A tyrosine on a loop of the target offers a binder both an aromatic ring to lie against and polar groups to pair with. Next to it runs a helix that mixes isoleucines with charged residues, and nearby loops add lysines and a proline. The target is a response regulator receiver domain-containing protein from Petrotogaceae, and the binder is a nanobody (VHH).

Target sequence: MNNKSIFVIEDYDIDYEIIKKEMEENGIINEIKRFKNAEDAIKELEKKEKPSIILLDIMLPEMNGIDFLKAVKKEKLLEGIKVIVLTKKEEDKNRIDSFNLGAVGYMNKPFDINDFINIVRSNGE

Starting nanobody: EVQLVESGGGLVQTGGSLRLSCTASGSLSDFYVMGWYRQVPGTQYELVAGIVDNGRTVYEDSVKGRFTISRDNAKNTLYLQMNSLKPEDTGMYYCAGSLWSENKESWGQGTQVTVSS

Modelled complex:
């Protein structure tokens, strides 16, 4: 049973609020936890209650999203968690690196709820 | 460096209207997202309204139906139409936005809105 939370790692308030509203308006009832930085998200991942999904912006302050993926892969924190990247910069290296580091999806901003749902369903939902 | 400049604030009676404007030194089409924030001194900034490049909007619950965010790319201006103003809407209003090309948010210096009883 998927009763787990969704982590949204997003520094910009407007982006987060759009993501939150789109998820809620499209029947996503999971608790949404927002993190403005990667470091706080990692601390939460080290706890017992893990999310089912992480929506990750690569363009974060300090520790960027690629660094996040490297850290959580090294510490084996992603078991049972689907990571979907959402970013405004289209760089082939970032797309390739994200998938090599265990992401299951890569989306360009602005957030599209239908693309998100399709990615989640394609990966075992 | 893109600069944002707000105008249109002022003193207005309860029930009145104001239209805030925000102009950019660059093109509005260069922004992925833009929005309006407000703050009463000593409080956190509150997102009032936001608009994404594709036209989707968000509003704080307390302003829904009263405020409308819009942009006019030809005039290079973001607007906030504020109707049915209440004393609780009093605050410093800031235009802010994030460029497609940059990993930071640009903010204006703010314009004061004061709603009297």
């Amino acid at each position: 049973m998927n009763n787990k939370s969704i982590f949204v790692i997003e520094d910009y308030d407007i982006d987060y609020e759009i993501i939150k509203k789109e998820m809620e308006e499209n029947g996503i009832i999971n608790e949404i936890k927002r993190f403005k930085n990667a470091e706080d998200a990692i601390k939460e991942l080290e706890k017992k209650e893990k999310p089912s999904i992480i929506l990750l912006d690569i363009m974060l302050p300090e520790m960027n999203g690629i660094d996040f993926l490297k850290a959580v892969k090294k510490e084996k924190l992603l078991e049972g968690i689907k990571v979907i990247v959402l970013t405004k910069k289209e760089e082939d290296k970032n797309r390739i690196d994200s998938f090599n580091l265990g992401a299951v999806g890569y989306m360009n901003k602005p957030f599209d709820i239908n693309d998100f749902i399709n990615i989640v369903r394609s990966n075992g939902e | 460096e893109v600069q944002l400049v707000e105008s249109g604030g002022g003193l207005v009676q309860t029930g009145g209207s104001l239209r805030l404007s925000c102009t950019a030194s660059g093109s509005l089409s260069d922004f992925y997202v833009m929005g309006w924030y407000r703050q009463v001194p000593g409080t956190q900034y509150e997102l009032v309204a936001g608009i994404v490049d594709n036209g989707r909007t968000v509003y704080e619950d307390s302003v829904k139906g009263r405020f409308t965010i819009s942009r006019d790319n030809a005039k290079n201006t973001l607007y906030l139409q504020m109707n049915s103003l209440k004393p609780e809407d009093t605050g410093m209003y800031y235009c802010a936005g994030s460029l497609w090309s940059e990993n930071k948010e640009s903010w204006g210096q703010g314009t004061q809105v004061t709603v009297s009883s």

Residues are numbered sequentially along each chain, not by an antibody scheme. Every structure and verdict here expresses how a computational model sees the interface, and none is a laboratory measurement. Each round makes one or more replacements in the template, the best design so far, and is judged against it.

What happens when G35D puts an aspartate in CDR1?

Prediction: The replacement is severely damaging. Binder Gly35 only grazes target Ile14, and aspartate adds no real contact. Meanwhile, the binder's framework slips: Tyr37 leaves target Asp13 and Ile14, and Leu47 leaves target Glu17. A charged side chain probably fits poorly in a small space beside a hydrophobic residue. The starting design remains the template.

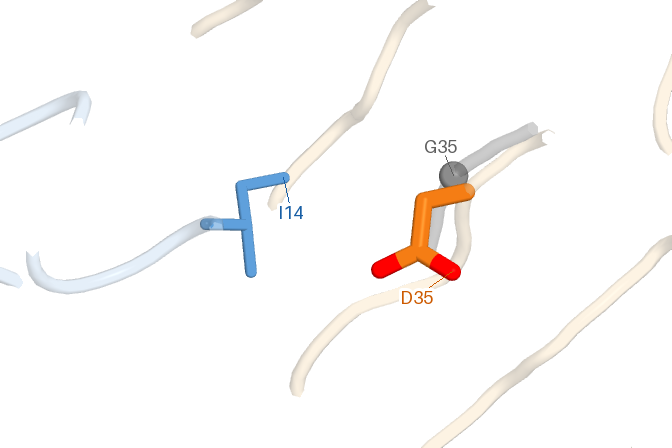
G35D beside target Ile14, with the old side chain in gray, the new one in orange and the target in blue. Only one of the repeated predictions is pictured each time, with dashes for its possible hydrogen bonds; the text counts only contacts that most of the models share.

How does V33F+G50A, which enlarges one residue in CDR1 and one in CDR2, fare?

Prediction: This pair is highly damaging and is dropped. Binder Val33 rests on target Ile14, whereas Phe33 also reaches Asp15, Ile18 and Pro110. Binder Gly50 skims target Ile14, while Ala50 meets Ile18. Elsewhere, among other shifts, binder Leu47 loses target Ile14 and binder Val52 loses target Ile18. The added bulk may displace its neighbours, though neither replacement can be blamed alone.

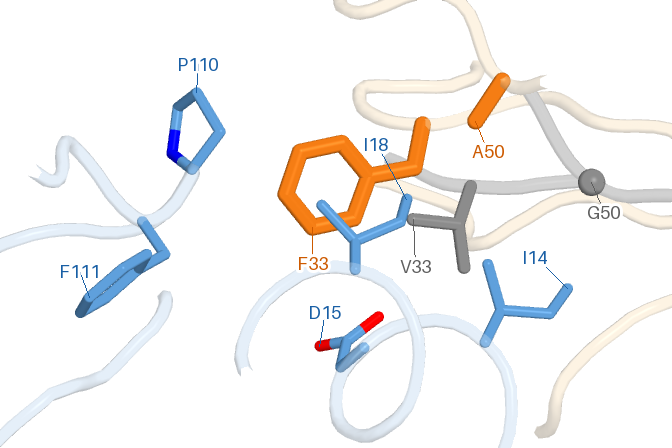
V33F+G50A with target Ile14, Asp15, Ile18, Pro110 and Phe111.

What does Y32F+E102Y do in CDR1 and CDR3?

Prediction: It does severe damage, so the template stays. Phe32 keeps the binder's ring against target Asp15, Lys109 and Pro110 and adds Lys88, but lacks the hydroxyl with which Tyr32 can hydrogen-bond to Asp15. Binder Glu102 has a backbone hydrogen bond with target Lys88; Tyr102 loses it and lies against target Met59, which binder Asn103 releases. Trading hydrogen bonds for packing is a plausible cause, with each replacement's share unknown.

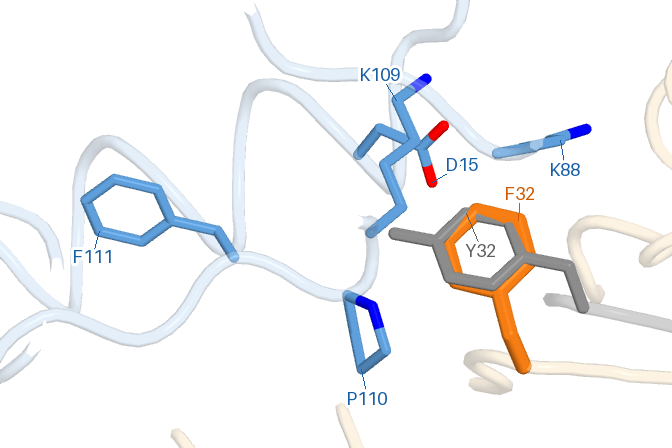
Y32F among target Asp15, Lys88, Lys109, Pro110 and Phe111.

How does CDR3 respond to S98P?

Prediction: Proline is damaging here, and serine stays. Binder Ser98 sits against target Tyr12, while Pro98 finds no lasting partner. Binder Asn103 also loses its backbone hydrogen bond with Tyr12, and binder Trp100 comes off target Lys109. Proline restricts the backbone and has no amide hydrogen, so it may bend the loop away from these contacts.

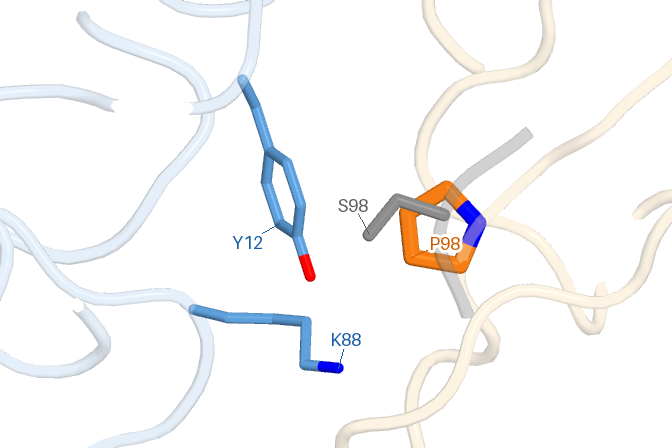
S98P near target Tyr12 and Lys88.

What follows from N54S+S101T, two exchanges among small polar residues?

Prediction: The pair is advantageous and becomes the new template. In the binder's CDR2, Asn54 just brushes target Pro110, and Ser54 holds no stable contact. In CDR3, neither Ser101 nor Thr101 has a consistent target partner.

The gains appear elsewhere: binder Ser98 hydrogen-bonds to target Asp15, binder Lys64 forms a salt bridge with target Glu25, and binder Val33 reaches target Ile18. Some packing by binder Tyr37, Val52 and Asn103 is lost. The benefit seems indirect, perhaps through the way the loops settle, and cannot be assigned to either replacement.

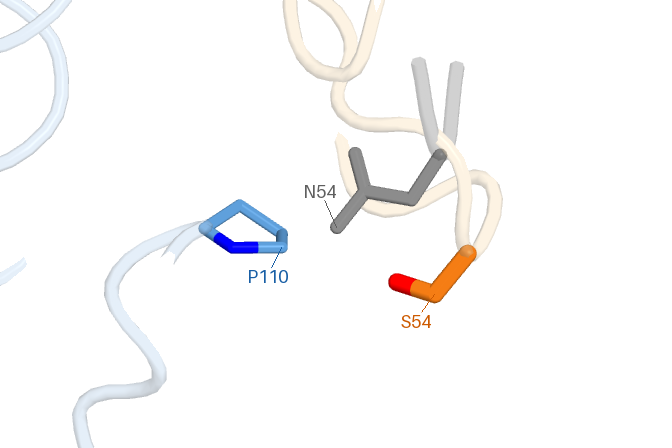
N54S next to target Pro110.

What is the effect of an aromatic ring in CDR3, introduced by L99Y?

Prediction: The effect is damaging, and the template keeps leucine. Both residues make a backbone hydrogen bond with target Lys88, and the ring adds no contact of its own. Its binder neighbours suffer, as Ser98 loses its bond to target Asp15 and Trp100 its backbone bond with Lys88. The rigid ring may disturb the loop around it.

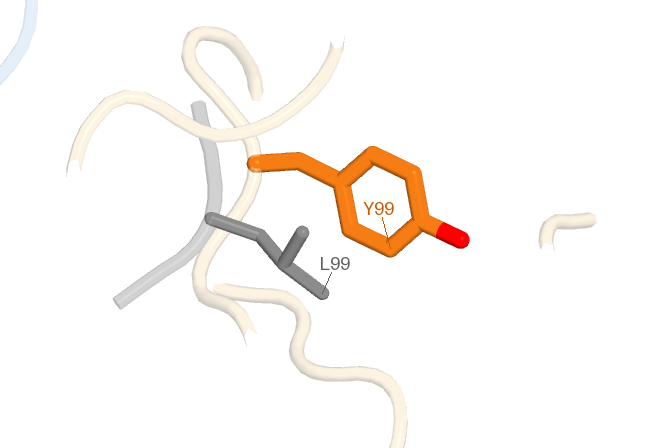
L99Y, with no target residue near enough to be drawn.

Where does Y59W+S98N lead?

Prediction: This combination is damaging and is set aside. In CDR2, binder Tyr59 lightly touches target Lys21 and Glu25, and Trp59 brushes only Lys21. In CDR3, Asn98 gives up serine's hydrogen bond to target Asp15, instead leaning on target Tyr12 and bonding to target Lys88. Binder Trp100 loses its backbone bond with that lysine. The longer amide may redirect a useful polar network, although the tryptophan could also contribute.

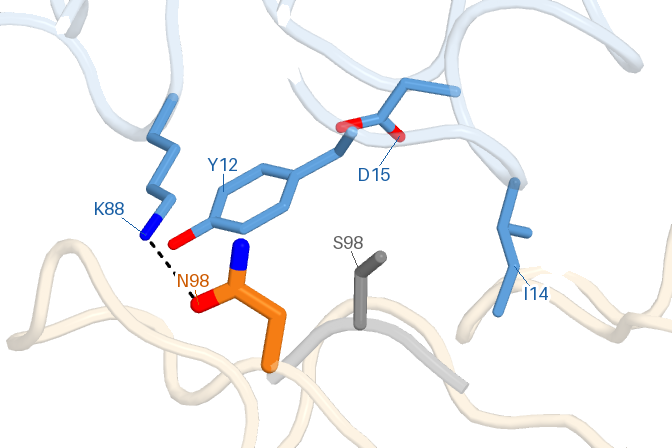
S98N with target Tyr12, Ile14, Asp15 and Lys88.

How do the two CDR2 leucines of G50L+V58L sit against the target helix?

Prediction: They are strongly damaging and are not kept. Binder Gly50 scarcely reaches target Ile18, while Leu50 presses on Glu17 and Ile18. Binder Val58 lies against target Lys21 and Glu22, but Leu58 moves to Ile18. Hydrogen bonds vanish between binder Tyr37 and the backbone of target Ile14, and between binder Ser98 and target Asp15. Leucine suits isoleucine chemically, yet the extra volume may prop the two surfaces apart.

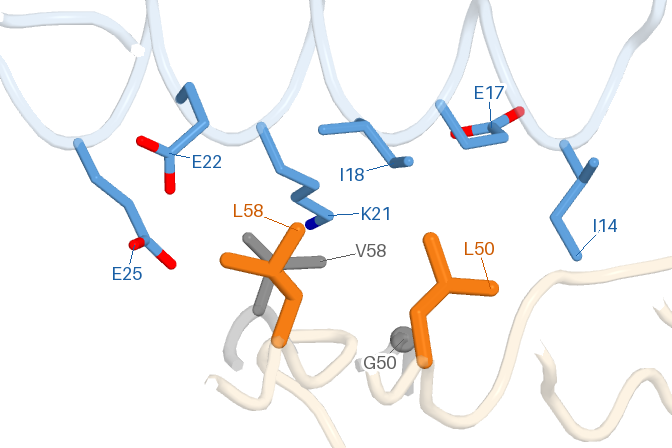
G50L+V58L facing target Ile14, Glu17, Ile18, Lys21, Glu22 and Glu25.

What does G97L change at the start of CDR3?

Prediction: It is severely damaging, so glycine stays. Binder Gly97 is in faint contact with target Ile14, and Leu97 makes no sustained contact at all. Binder Val33 and Tyr37 lose their packing on target Ile18 and Ile14 respectively, and binder Ser98 switches from target Asp15 to Lys88. Glycine probably supplies clearance or a backbone shape that leucine cannot.

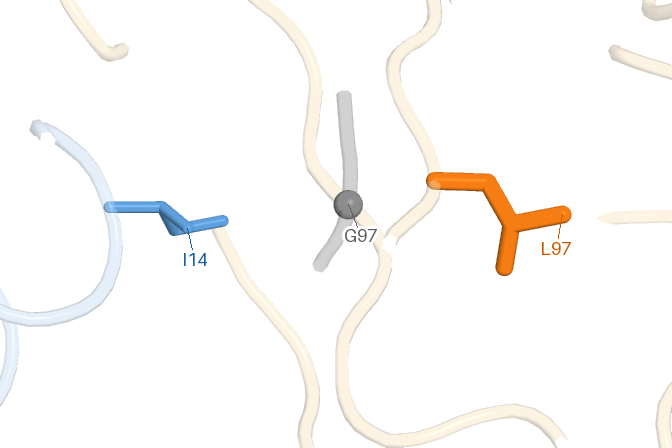
G97L alongside target Ile14.

What comes of G50W+E105Y, which adds rings to CDR2 and CDR3?

Prediction: The result is highly damaging, and the template is unchanged. Beforehand, binder Gly50 grazes target Ile18. Binder Glu105 lies against target Tyr12, Asp13 and Ile14 and hydrogen-bonds to the backbone of the last two, despite sharing Asp13's charge. The variant has no reliably modelled position on the target, so its contacts cannot be read. Tryptophan may crowd the helix, and tyrosine removes a carboxylate suited to the free backbone amides at a helix's start.

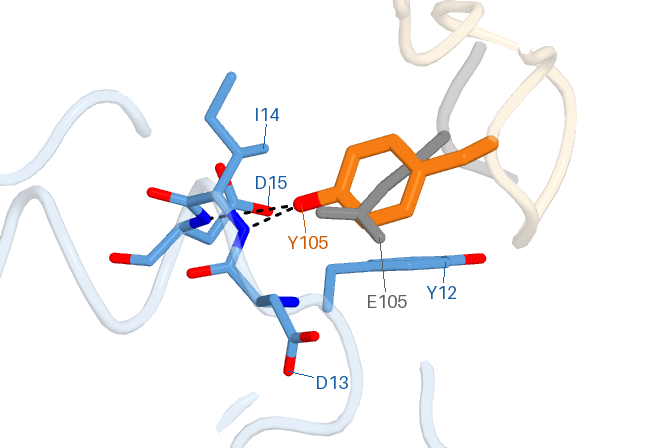
E105Y with target Tyr12, Asp13, Ile14 and Asp15.

What does exchanging one positive residue for another, K104R, do in CDR3?

Prediction: The replacement is tolerated, with no clear change, and the template keeps lysine. Either binder residue forms a backbone hydrogen bond with target Tyr12, though binder Glu105 loses its packing on target Ile14. A bond made through the main chain plausibly depends little on which long, basic side chain is attached.

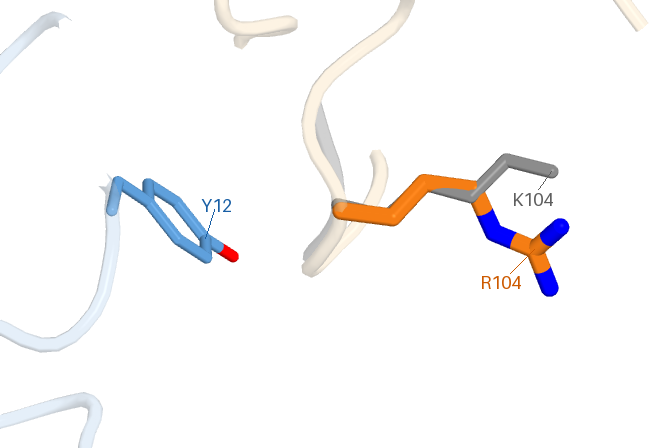
K104R beside target Tyr12.

How does a positive charge in CDR3, from L99R, fare?

Prediction: Arginine is advantageous and enters the template. Like leucine, it shows only a backbone hydrogen bond with target Lys88, and no salt bridge appears. Binder Trp100 now rests on Lys88 and binder Tyr37 on target Glu17, while binder Leu47 and Glu105 lose packing on target Ile14. A polar side chain may suit this apparently exposed position better than leucine or tyrosine's large ring, but its own contacts do not explain the gain.

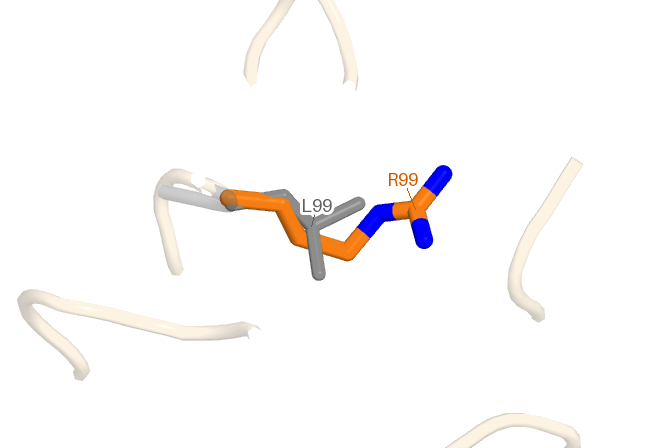
L99R, with no target residue close enough to show.

What happens when R99T+K104R alters both of these CDR3 positions?

Prediction: Together they are advantageous, and both are carried forward. Binder Thr99 keeps the backbone bond with target Lys88, and binder Arg104 keeps the one with target Tyr12. An unfavorable approach between two acids, binder Asp61 and target Glu25, disappears. Since K104R alone makes little difference in an earlier template, threonine or the combination is the likelier source of the gain. Position 99 evidently needs no positive charge.

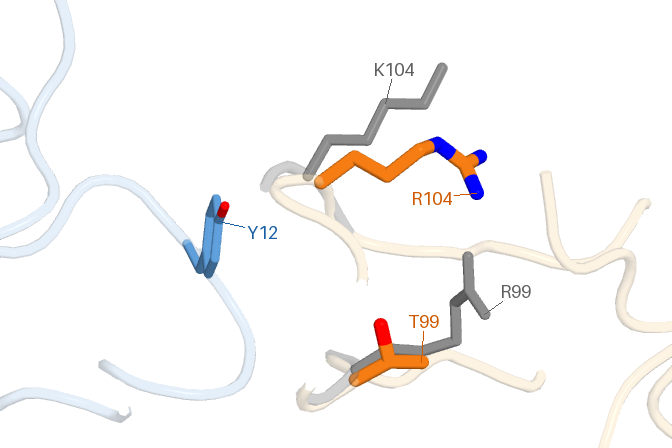
R99T+K104R, shown with target Tyr12.

How does the interface take G50R+E102S?

Prediction: The pair is severely damaging and is discarded. In the template, binder Gly50 sits just within reach of target Ile18, and binder Glu102 has a backbone bond with target Lys88. No dependable arrangement emerges for the variant, leaving no new contacts to compare. Crowding by arginine would fit the other replacements at position 50, although serine may also unsettle CDR3.

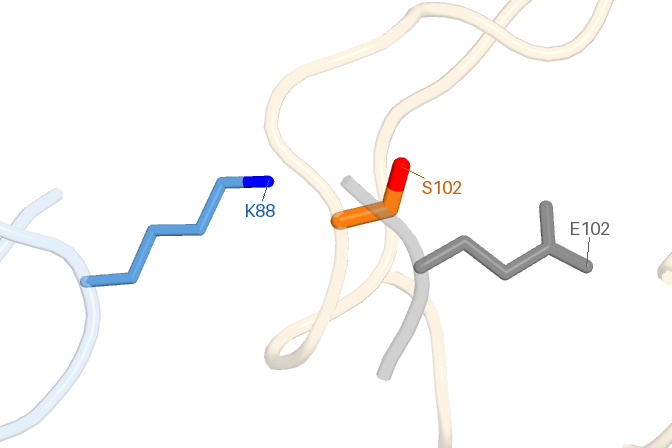
E102S near target Lys88.

What results from D53W+G97I, in CDR2 and CDR3?

Prediction: These replacements are strongly damaging, and the template stands. Binder Trp53 lies on target Pro110 just as Asp53 does, while binder Ile97 loses glycine's slight touch on target Ile14. Target Lys21 loses both its packing with binder Val58 and its salt bridge with binder Asp61. The resemblance to G97L points to bulk at position 97, without clearing the tryptophan.

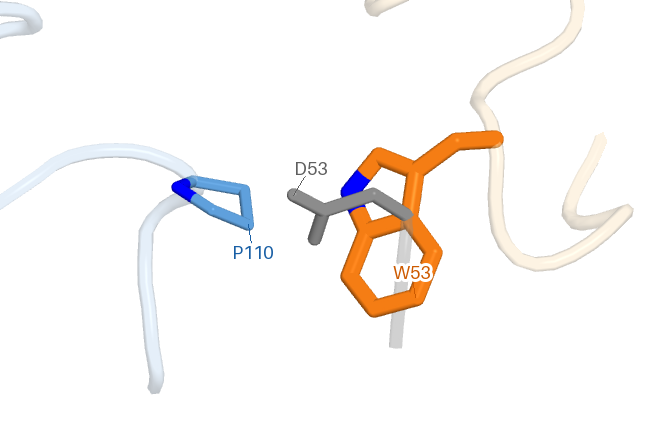
D53W against target Pro110.

The best design overall carries N54S+L99T+S101T+K104R. It is predicted to be far better than the starting nanobody, and its interface is modelled with confidence.

Final nanobody: EVQLVESGGGLVQTGGSLRLSCTASGSLSDFYVMGWYRQVPGTQYELVAGIVDSGRTVYEDSVKGRFTISRDNAKNTLYLQMNSLKPEDTGMYYCAGSTWTENRESWGQGTQVTVSS

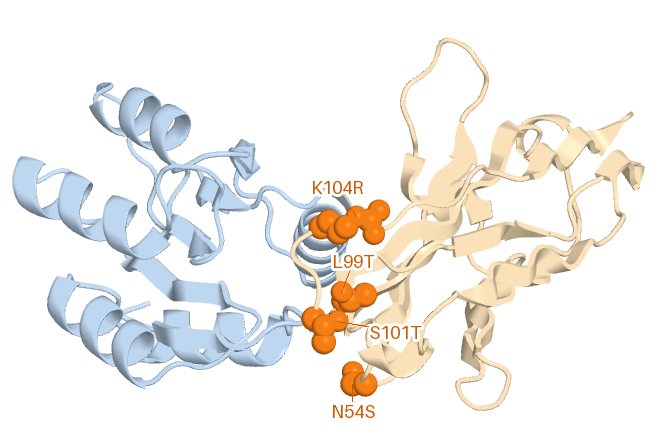
The whole final complex, with the target in pale blue, the binder in pale orange and side chains that differ from the start as orange spheres.

Against this target, the predictions favor modest hydrophobic side chains along the helix, supported by polar contacts. Binder Val33 covers target Ile14 and Ile18, and binder Leu47 and Val58 meet target Glu17 and Lys21 respectively. Two binder tyrosines combine packing with hydrogen bonds, Tyr37 at target Ile14 and Tyr32 at target Asp15. Complementary charges complete this face: binder Arg56 with target Glu22 and Asp112, binder Asp61 with target Lys21, and binder Lys64 with target Glu25.

In CDR3, they favor a loop that keeps its backbone bonds with target Tyr12 and Lys88. Its side chains include a small hydroxyl at 98 for target Asp15, tryptophan at 100 against target Lys88 and Lys109, and glutamate at 105 at the start of the target helix. The predicted gains come from polar replacements where side chains have little direct contact with the target, such as threonine or arginine at 99.

The predictions argue against proline at binder position 98, tyrosine at 99, and trading hydrogen bonds for bulk. They also favor keeping binder Gly35, Gly50 and Gly97, which face the target's isoleucines. Every round that enlarges one of them is predicted to be severely damaging, although Gly50 is only ever replaced alongside another residue.